User: What is the target, and where does the antibody sit on it?

Model: It is archaeal Gar1, a protein of the H/ACA RNA-protein complex. The modelled site is mostly lysine- and serine-rich loops, with some neighbouring strands. Every structure and outcome here is computed, and none is measured.

User: The target sequence is MKIGKIISCPGNEIVASLRLSEKSLDIKTAKKLYGKPVFKNSKSRSAIGKISNVIGRVDEPYLVITQPKGKKISLQYKNELINKSIYVKWSEK
The starting antibody Fv is VH: QVQLQQSGAEVKKPGSSVKVSCKASGGTFRDLVISWVRQAPGQGLEWMGGILPFNGATNYAQKFQGRVTITADESTSTAYMELSSLRSEDTAVYYCAQLDVYPFNLQYWGKGTLVTVSS VL: SYVLTQPPSASGTPGQRVAISCSGSNSNLEYTAVHWYQQLPGAAPKLLIYSNDERASGVPDRFSGSNSGTSASLAISRLQSEDEADYYCAAEDRKTEAVVFGGGTKVTVL

Predicted complex (target, then binder):
């Protein structure tokens, strides 16, 4: 499921806009996002990070995405990530 | 937590195919990325490929591209690896392992399936 | 293609420290999470160390890992007879999303 777009990569974090279909983000949905792996496309099996926080207003939310311990983001990779769409594997169960 | 149960040993002739199964329990199967790793006698570990059952997305090591097919059946929580055009050098133990997509390690392993290819 | 290189063997006596190196193609492990697997004789591999220095559940603290950026290392302090096994480093090839294993190191306890 496509959920947003990367807007910046401050430090060793990835910040993305969160786009849910026309609805404001509620607390129950936000809690389900915490800890989910994030991917650069729907077929990828390698996460670019995990959601560590959901921030901003409920009508303009953002995701904070963190790296595994010991894995950093190079400047070149940050440039490749900016403006890319992001995906989660959404399990309803 | 996740447990992987593999099918039993097989003896195959050169030129045939083998299909090894890997039944998963202890997790939500469609979210489990399953990888296949083989080990020839006295040799190291060799990654063959993997599958995400959620959408059936696969990735294969270049060495096996064209000979390996990895599939998943959500109704039985089982992944399969099929290797075709078998040769004697394909004699190995074949492992399934669950890939943790973050940080990209193989955290749970099956016990392995010995496949012997002999004329 | 991406390659991880390990020494083929290492040895020590009980109580000693043994270290195993792992280097990447072009000696570049900067920005890489390196994992280590232990394979006891006749057994499946098991995850030992992940993300360079994190111990998997149940792994004794005499196992430790590091990554300097040019090479990774697994260290076994207070070597014991049950540590006799094969040890593999591993990492992602990010371009292909492949798992890459080192060639393995056989540790012998003398």
Numbering is sequential along each chain, with H: for heavy, L: for light and no prefix for the target. What does L:E92->Y in CDR-L3 do?

Model: It underperforms the start by a wide margin in silico. The glutamate hydrogen-bonds to S46 and forms a salt bridge with K71, while the mutant has no reliable pose. Tyrosine is bulkier and uncharged, so it probably cannot fill the same role.

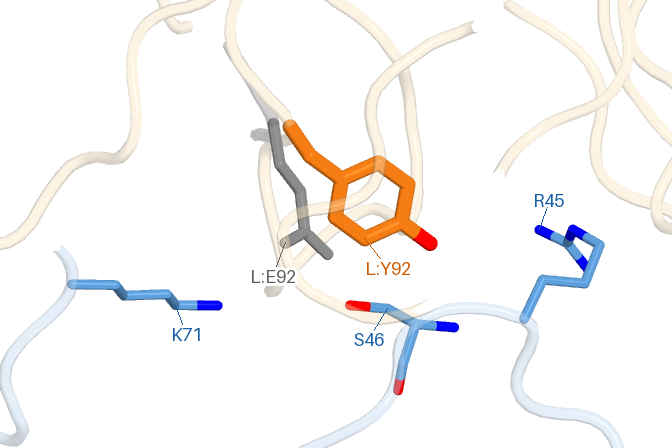
L:E92->Y is overlaid on the earlier pose near R45, S46 and K71, with the old side chain gray, the new one orange and target residues blue. Throughout, dashed lines are the polar contacts of just the one model drawn; the text counts only contacts that most of the models share.

User: What about H:Y102->V in CDR-H3?

Model: This ranks far worse, with no dependable placement on the target. The tyrosine lies against A47, G49, K50, Q67 and P68 and hydrogen-bonds to the backbone of T66 and Q67. Valine likely lacks both the reach and the polar group needed.

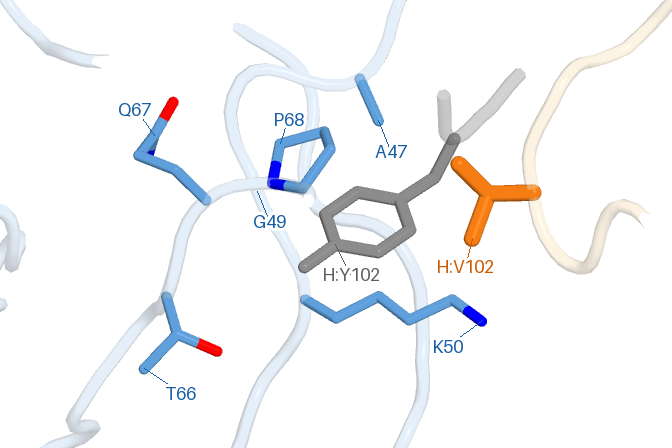
H:Y102->V is overlaid on the earlier pose among A47, G49, K50 and T66 to P68.

User: And H:F54->L, L:S51->W and L:D53->E together?

Model: The mutant ranks far worse, and its pose is uncertain. Originally, H:F54 in CDR-H2 rests on W90, while in CDR-L2, L:S51 touches K69 and L:D53 pairs with its charge. A lost ring, added bulk or a longer acid could each be responsible.

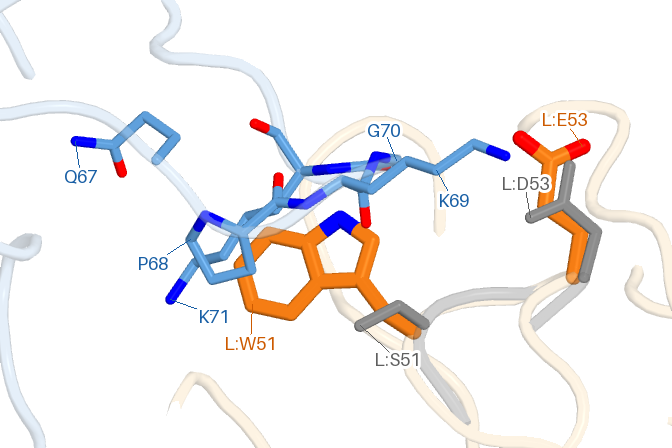
L:S51->W and L:D53->E are overlaid on the earlier pose beside Q67 to K71.

User: Suppose L:D53->E comes with H:D31->Y and H:V101->I instead?

Model: That underperforms badly in silico, again without a trustworthy pose. In the start, H:D31 in CDR-H1 hydrogen-bonds to S91. H:V101 in CDR-H3 nestles against P37, F39, R45 and A47, with a backbone hydrogen bond to A47. Every substitution enlarges a contacting residue, but none can be singled out.

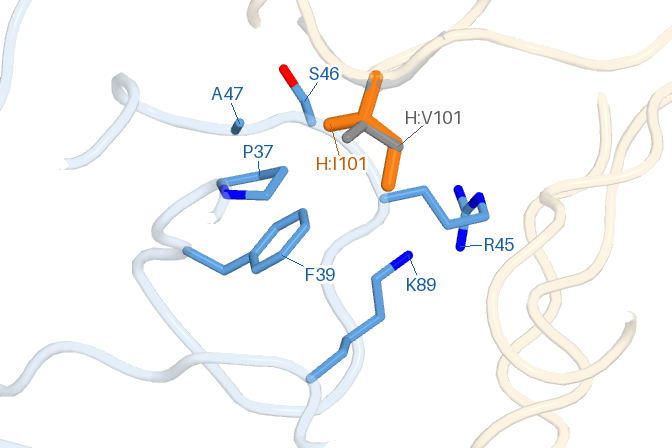
H:V101->I is overlaid on the earlier pose near P37, F39, R45 to A47 and K89.

User: How do H:T28->Y, H:N55->R and H:Y102->W fare?

Model: They rank far worse, and no convincing complex emerges. H:T28 in CDR-H1 has no stable contact to lose, whereas H:N55 in CDR-H2 hydrogen-bonds to the S42 backbone. Arginine may be repelled by this basic surface, and tryptophan lacks the hydroxyl of H:Y102, though their effects are not separated.

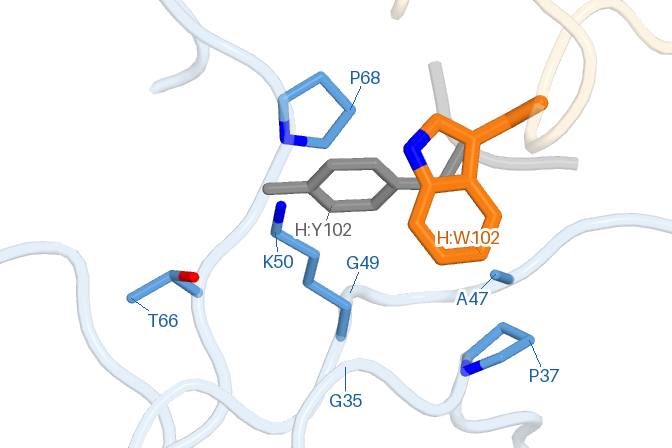
H:Y102->W is shown with P37, A47, G49, K50, T66 and P68.

User: What happens with H:V101->D alone?

Model: It ranks about level with the start, which remains the best design so far. Aspartate keeps the contacts with P37 and F39 and the backbone bond to A47, and adds a salt bridge to K89. That may offset its lost packing on R45 and A47, and the loss of the H:F54 contact with W90.

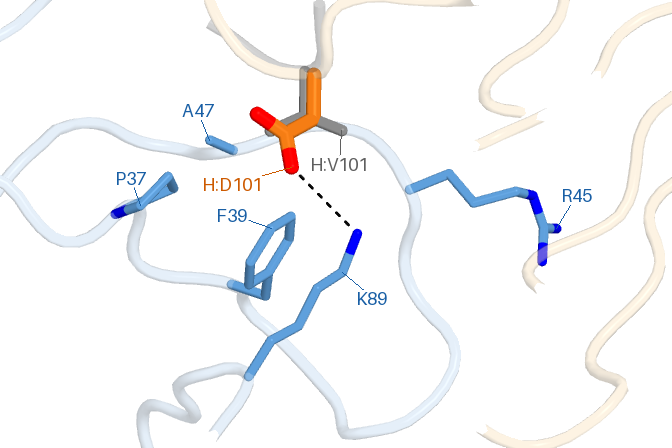
H:V101->D is shown with P37, F39, R45, A47 and K89.

User: And H:A57->D in CDR-H2?

Model: The ranking hardly moves. Alanine sits against K43, but aspartate only grazes S42, K43 and R45, forming no salt bridge. H:F54 also leaves W90, and H:N55 loses its bond to S42, apparently at little cost.

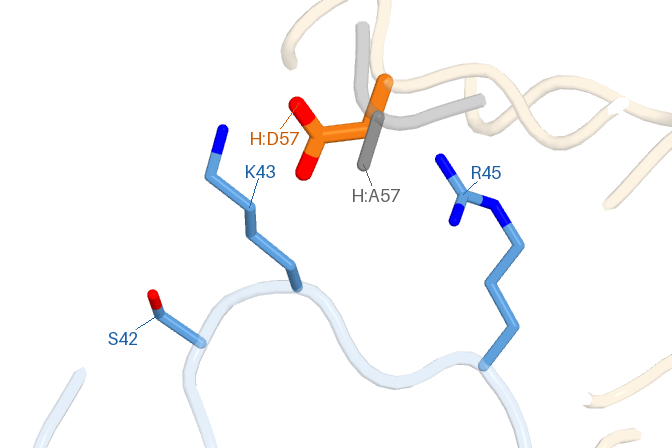
H:A57->D is shown with S42, K43 and R45.

User: What does L:R94->I in CDR-L3 do?

Model: It outperforms the start in silico and becomes the best design so far. Arginine leans on Y77, while isoleucine merely brushes K40. Nearby, L:Y31 gains a backbone hydrogen bond with K72 and L:A33 meets G70, although L:Y31 leaves I73 and L:N52 loses its bond to G70. The benefit may come from this resettling, or from removing a positive charge near a basic target.

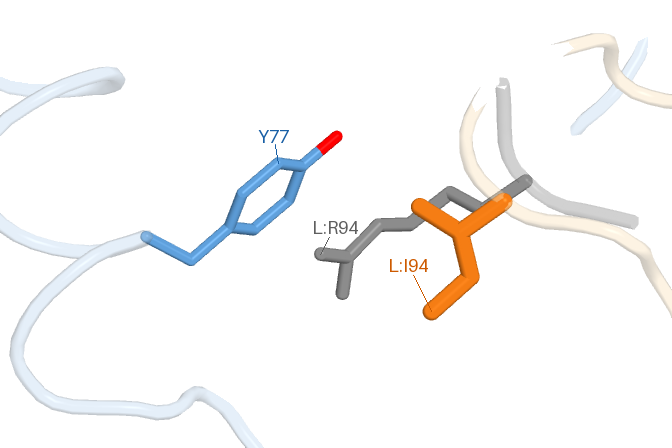
L:R94->I is shown with Y77.

User: On that design, what about H:L52->F, H:N55->D and H:T58->A, all in CDR-H2?

Model: The mutant ranks better, so all three carry forward. Phenylalanine keeps leucine's contacts with R45 and K89 and also reaches F39. Aspartate trades the S42 backbone bond for a salt bridge with K89. H:A58 only skims R45, as threonine does, while H:N59 gains a hydrogen bond to it. Fuller packing and charge pairing plausibly help, but the credit belongs to the set.

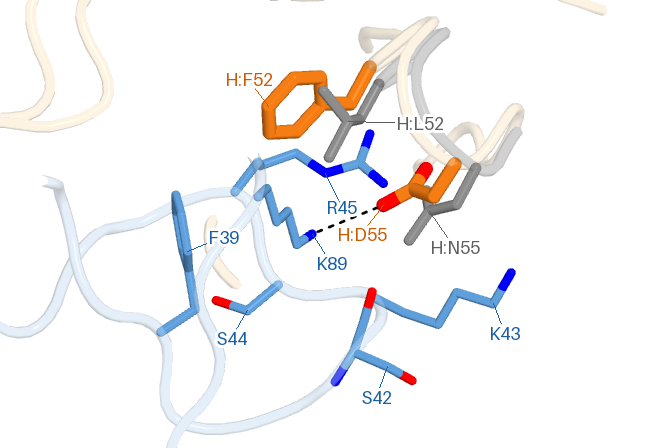
H:L52->F and H:N55->D are shown with F39, S42 to R45 and K89.

User: How does L:S51->W do by itself?

Model: It falls far below the best design so far in the ranking. Serine touches K69, whereas tryptophan lies on P68. H:Y102 loses its packing and hydrogen bond with Q67, and H:A57 leaves K43, though H:F104 gains contact with R45. The large ring seems to disturb the neighbouring CDR-H3 fit, and could also explain the earlier triple mutant containing it.

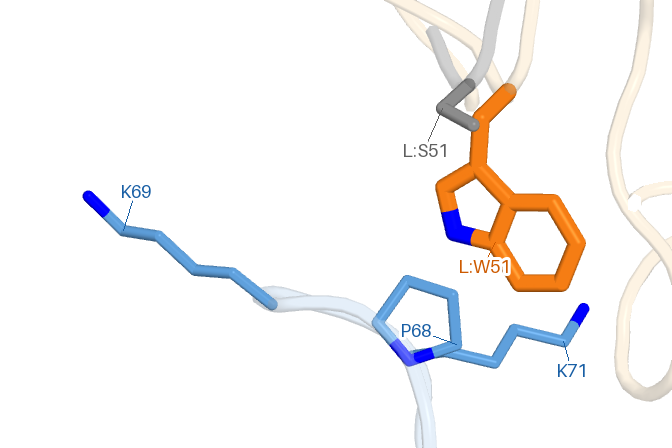
L:S51->W is shown with P68, K69 and K71.

User: And L:E30->A in CDR-L1?

Model: It performs about the same in silico and is not kept. Either side chain makes only glancing contact with K72, so this acid appears to contribute little.

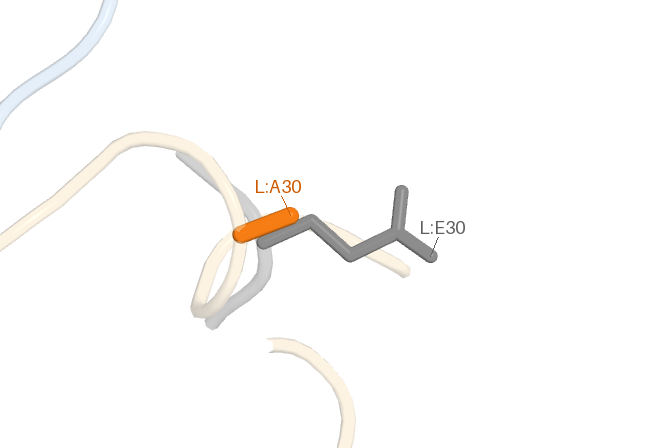
L:E30->A is shown, with no target residue close enough to draw.

User: What about H:A57->S?

Model: There is no real change in rank, so alanine stays. Serine keeps the backbone hydrogen bond that alanine makes to R45 in this design and adds another bond to R45, but gives up the K43 contact. The exchange looks roughly even.

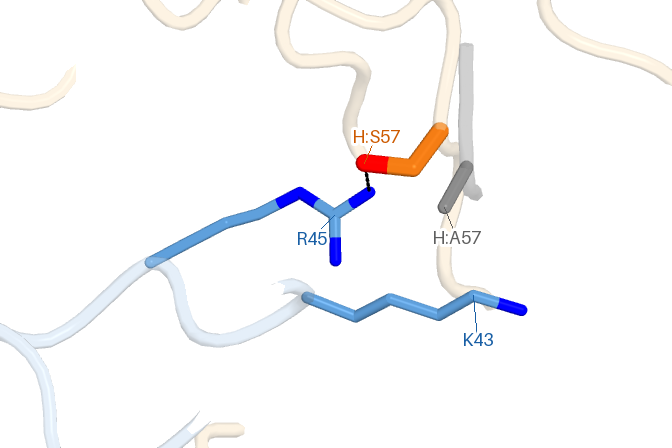
H:A57->S is shown with K43 and R45.

User: How about H:R30->F, H:I51->M and H:V101->L?

Model: Together they underperform heavily in silico. In CDR-H1, H:F30 settles on S91, which arginine hardly reaches, while in CDR-H2, H:M51 loses isoleucine's faint contact with R45. H:L101 retains only F39, giving up P37, R45 and A47, backbone bond included. H:V33 packing and the H:N59 bond at R45 also go, as does H:Y102 packing on A47. Leucine may fit poorly here, but it is not tested alone.

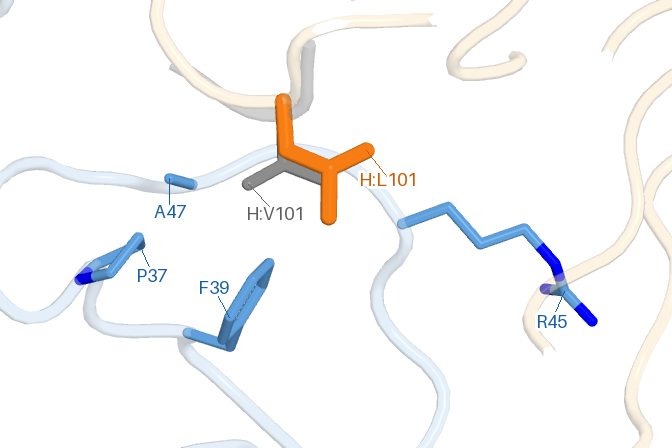
H:V101->L is shown with P37, F39, R45 and A47.

User: What does L:K95->S in CDR-L3 change?

Model: The mutant ranks about the same and is set aside. Neither residue contacts the target consistently, so removing a positive charge is evidently not enough on its own.

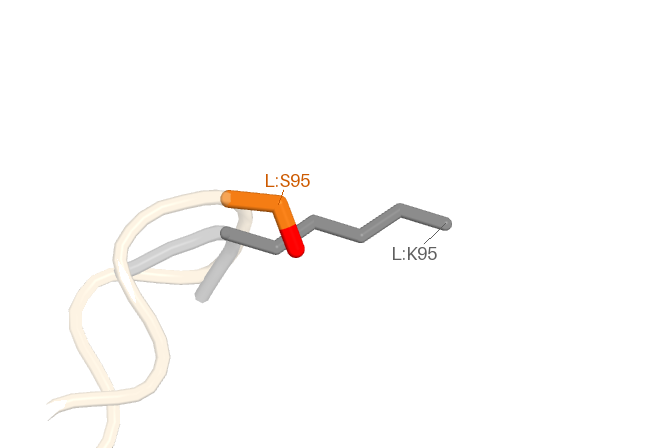
L:K95->S is shown, with no target residue close enough to draw.

User: And H:P103->R in CDR-H3?

Model: It outperforms the best design so far in silico and is kept. Proline rests on P68, whereas arginine loses that contact and sits near the like-charged K50. H:Y102 also loses its packing on A47. These contacts do not explain the gain.

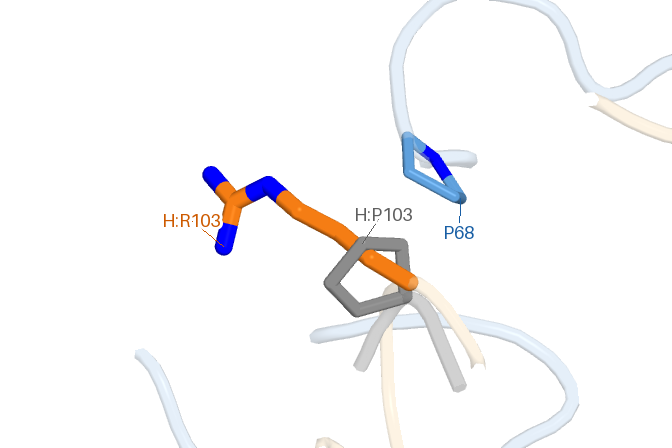
H:P103->R is shown with P68.

User: Which design comes out best overall?

Model: The one carrying H:L52->F, H:N55->D, H:T58->A, H:P103->R and L:R94->I. It ranks far better than the start and has a confidently predicted interface.
Its sequence is VH: QVQLQQSGAEVKKPGSSVKVSCKASGGTFRDLVISWVRQAPGQGLEWMGGIFPFDGAANYAQKFQGRVTITADESTSTAYMELSSLRSEDTAVYYCAQLDVYRFNLQYWGKGTLVTVSS VL: SYVLTQPPSASGTPGQRVAISCSGSNSNLEYTAVHWYQQLPGAAPKLLIYSNDERASGVPDRFSGSNSGTSASLAISRLQSEDEADYYCAAEDIKTEAVVFGGGTKVTVL

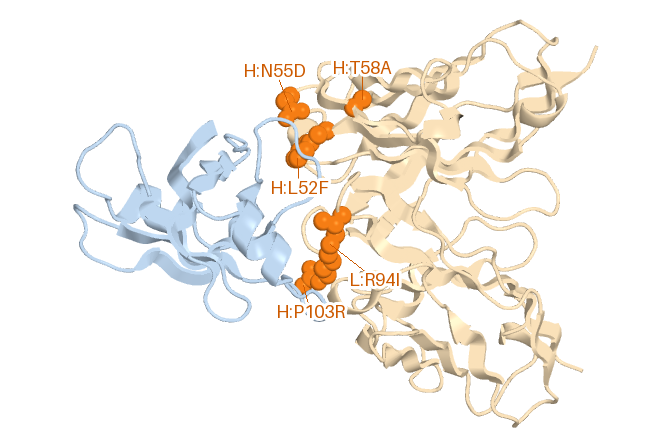
The final complex has the target in pale blue, the binder in pale orange and side chains that differ from the start as orange spheres.

User: So what does this target want from a binder?

Model: The predictions favor tyrosine at H:102, lying along G49, K50, Q67 and P68 and bonding to target backbone. Beside it, they favor a compact residue at H:101 that preserves the backbone bond to A47, with valine and aspartate ranking alike. Aromatic H:F52 and H:F54 cover F39, R45, K89 and W90, and L:Y31 lies along K72 and S74.

Acids meet the basic residues: L:E92 with K71, L:D53 and L:E54 with K69, L:E97 with R45, and H:D55 with K89. Of these, only L:E92 is tested alone. Placement seems to matter more than net charge, since an acid at H:57 adds nothing, while isoleucine at L:94 and, unexpectedly, arginine at H:103 are both favored.

The predictions argue against tyrosine at L:92, valine at H:102 and tryptophan at L:51. Larger residues at H:101 and tryptophan at H:102 are also suspect, though they appear only in combinations. L:30, L:95 and H:57 tolerate the substitutions tried.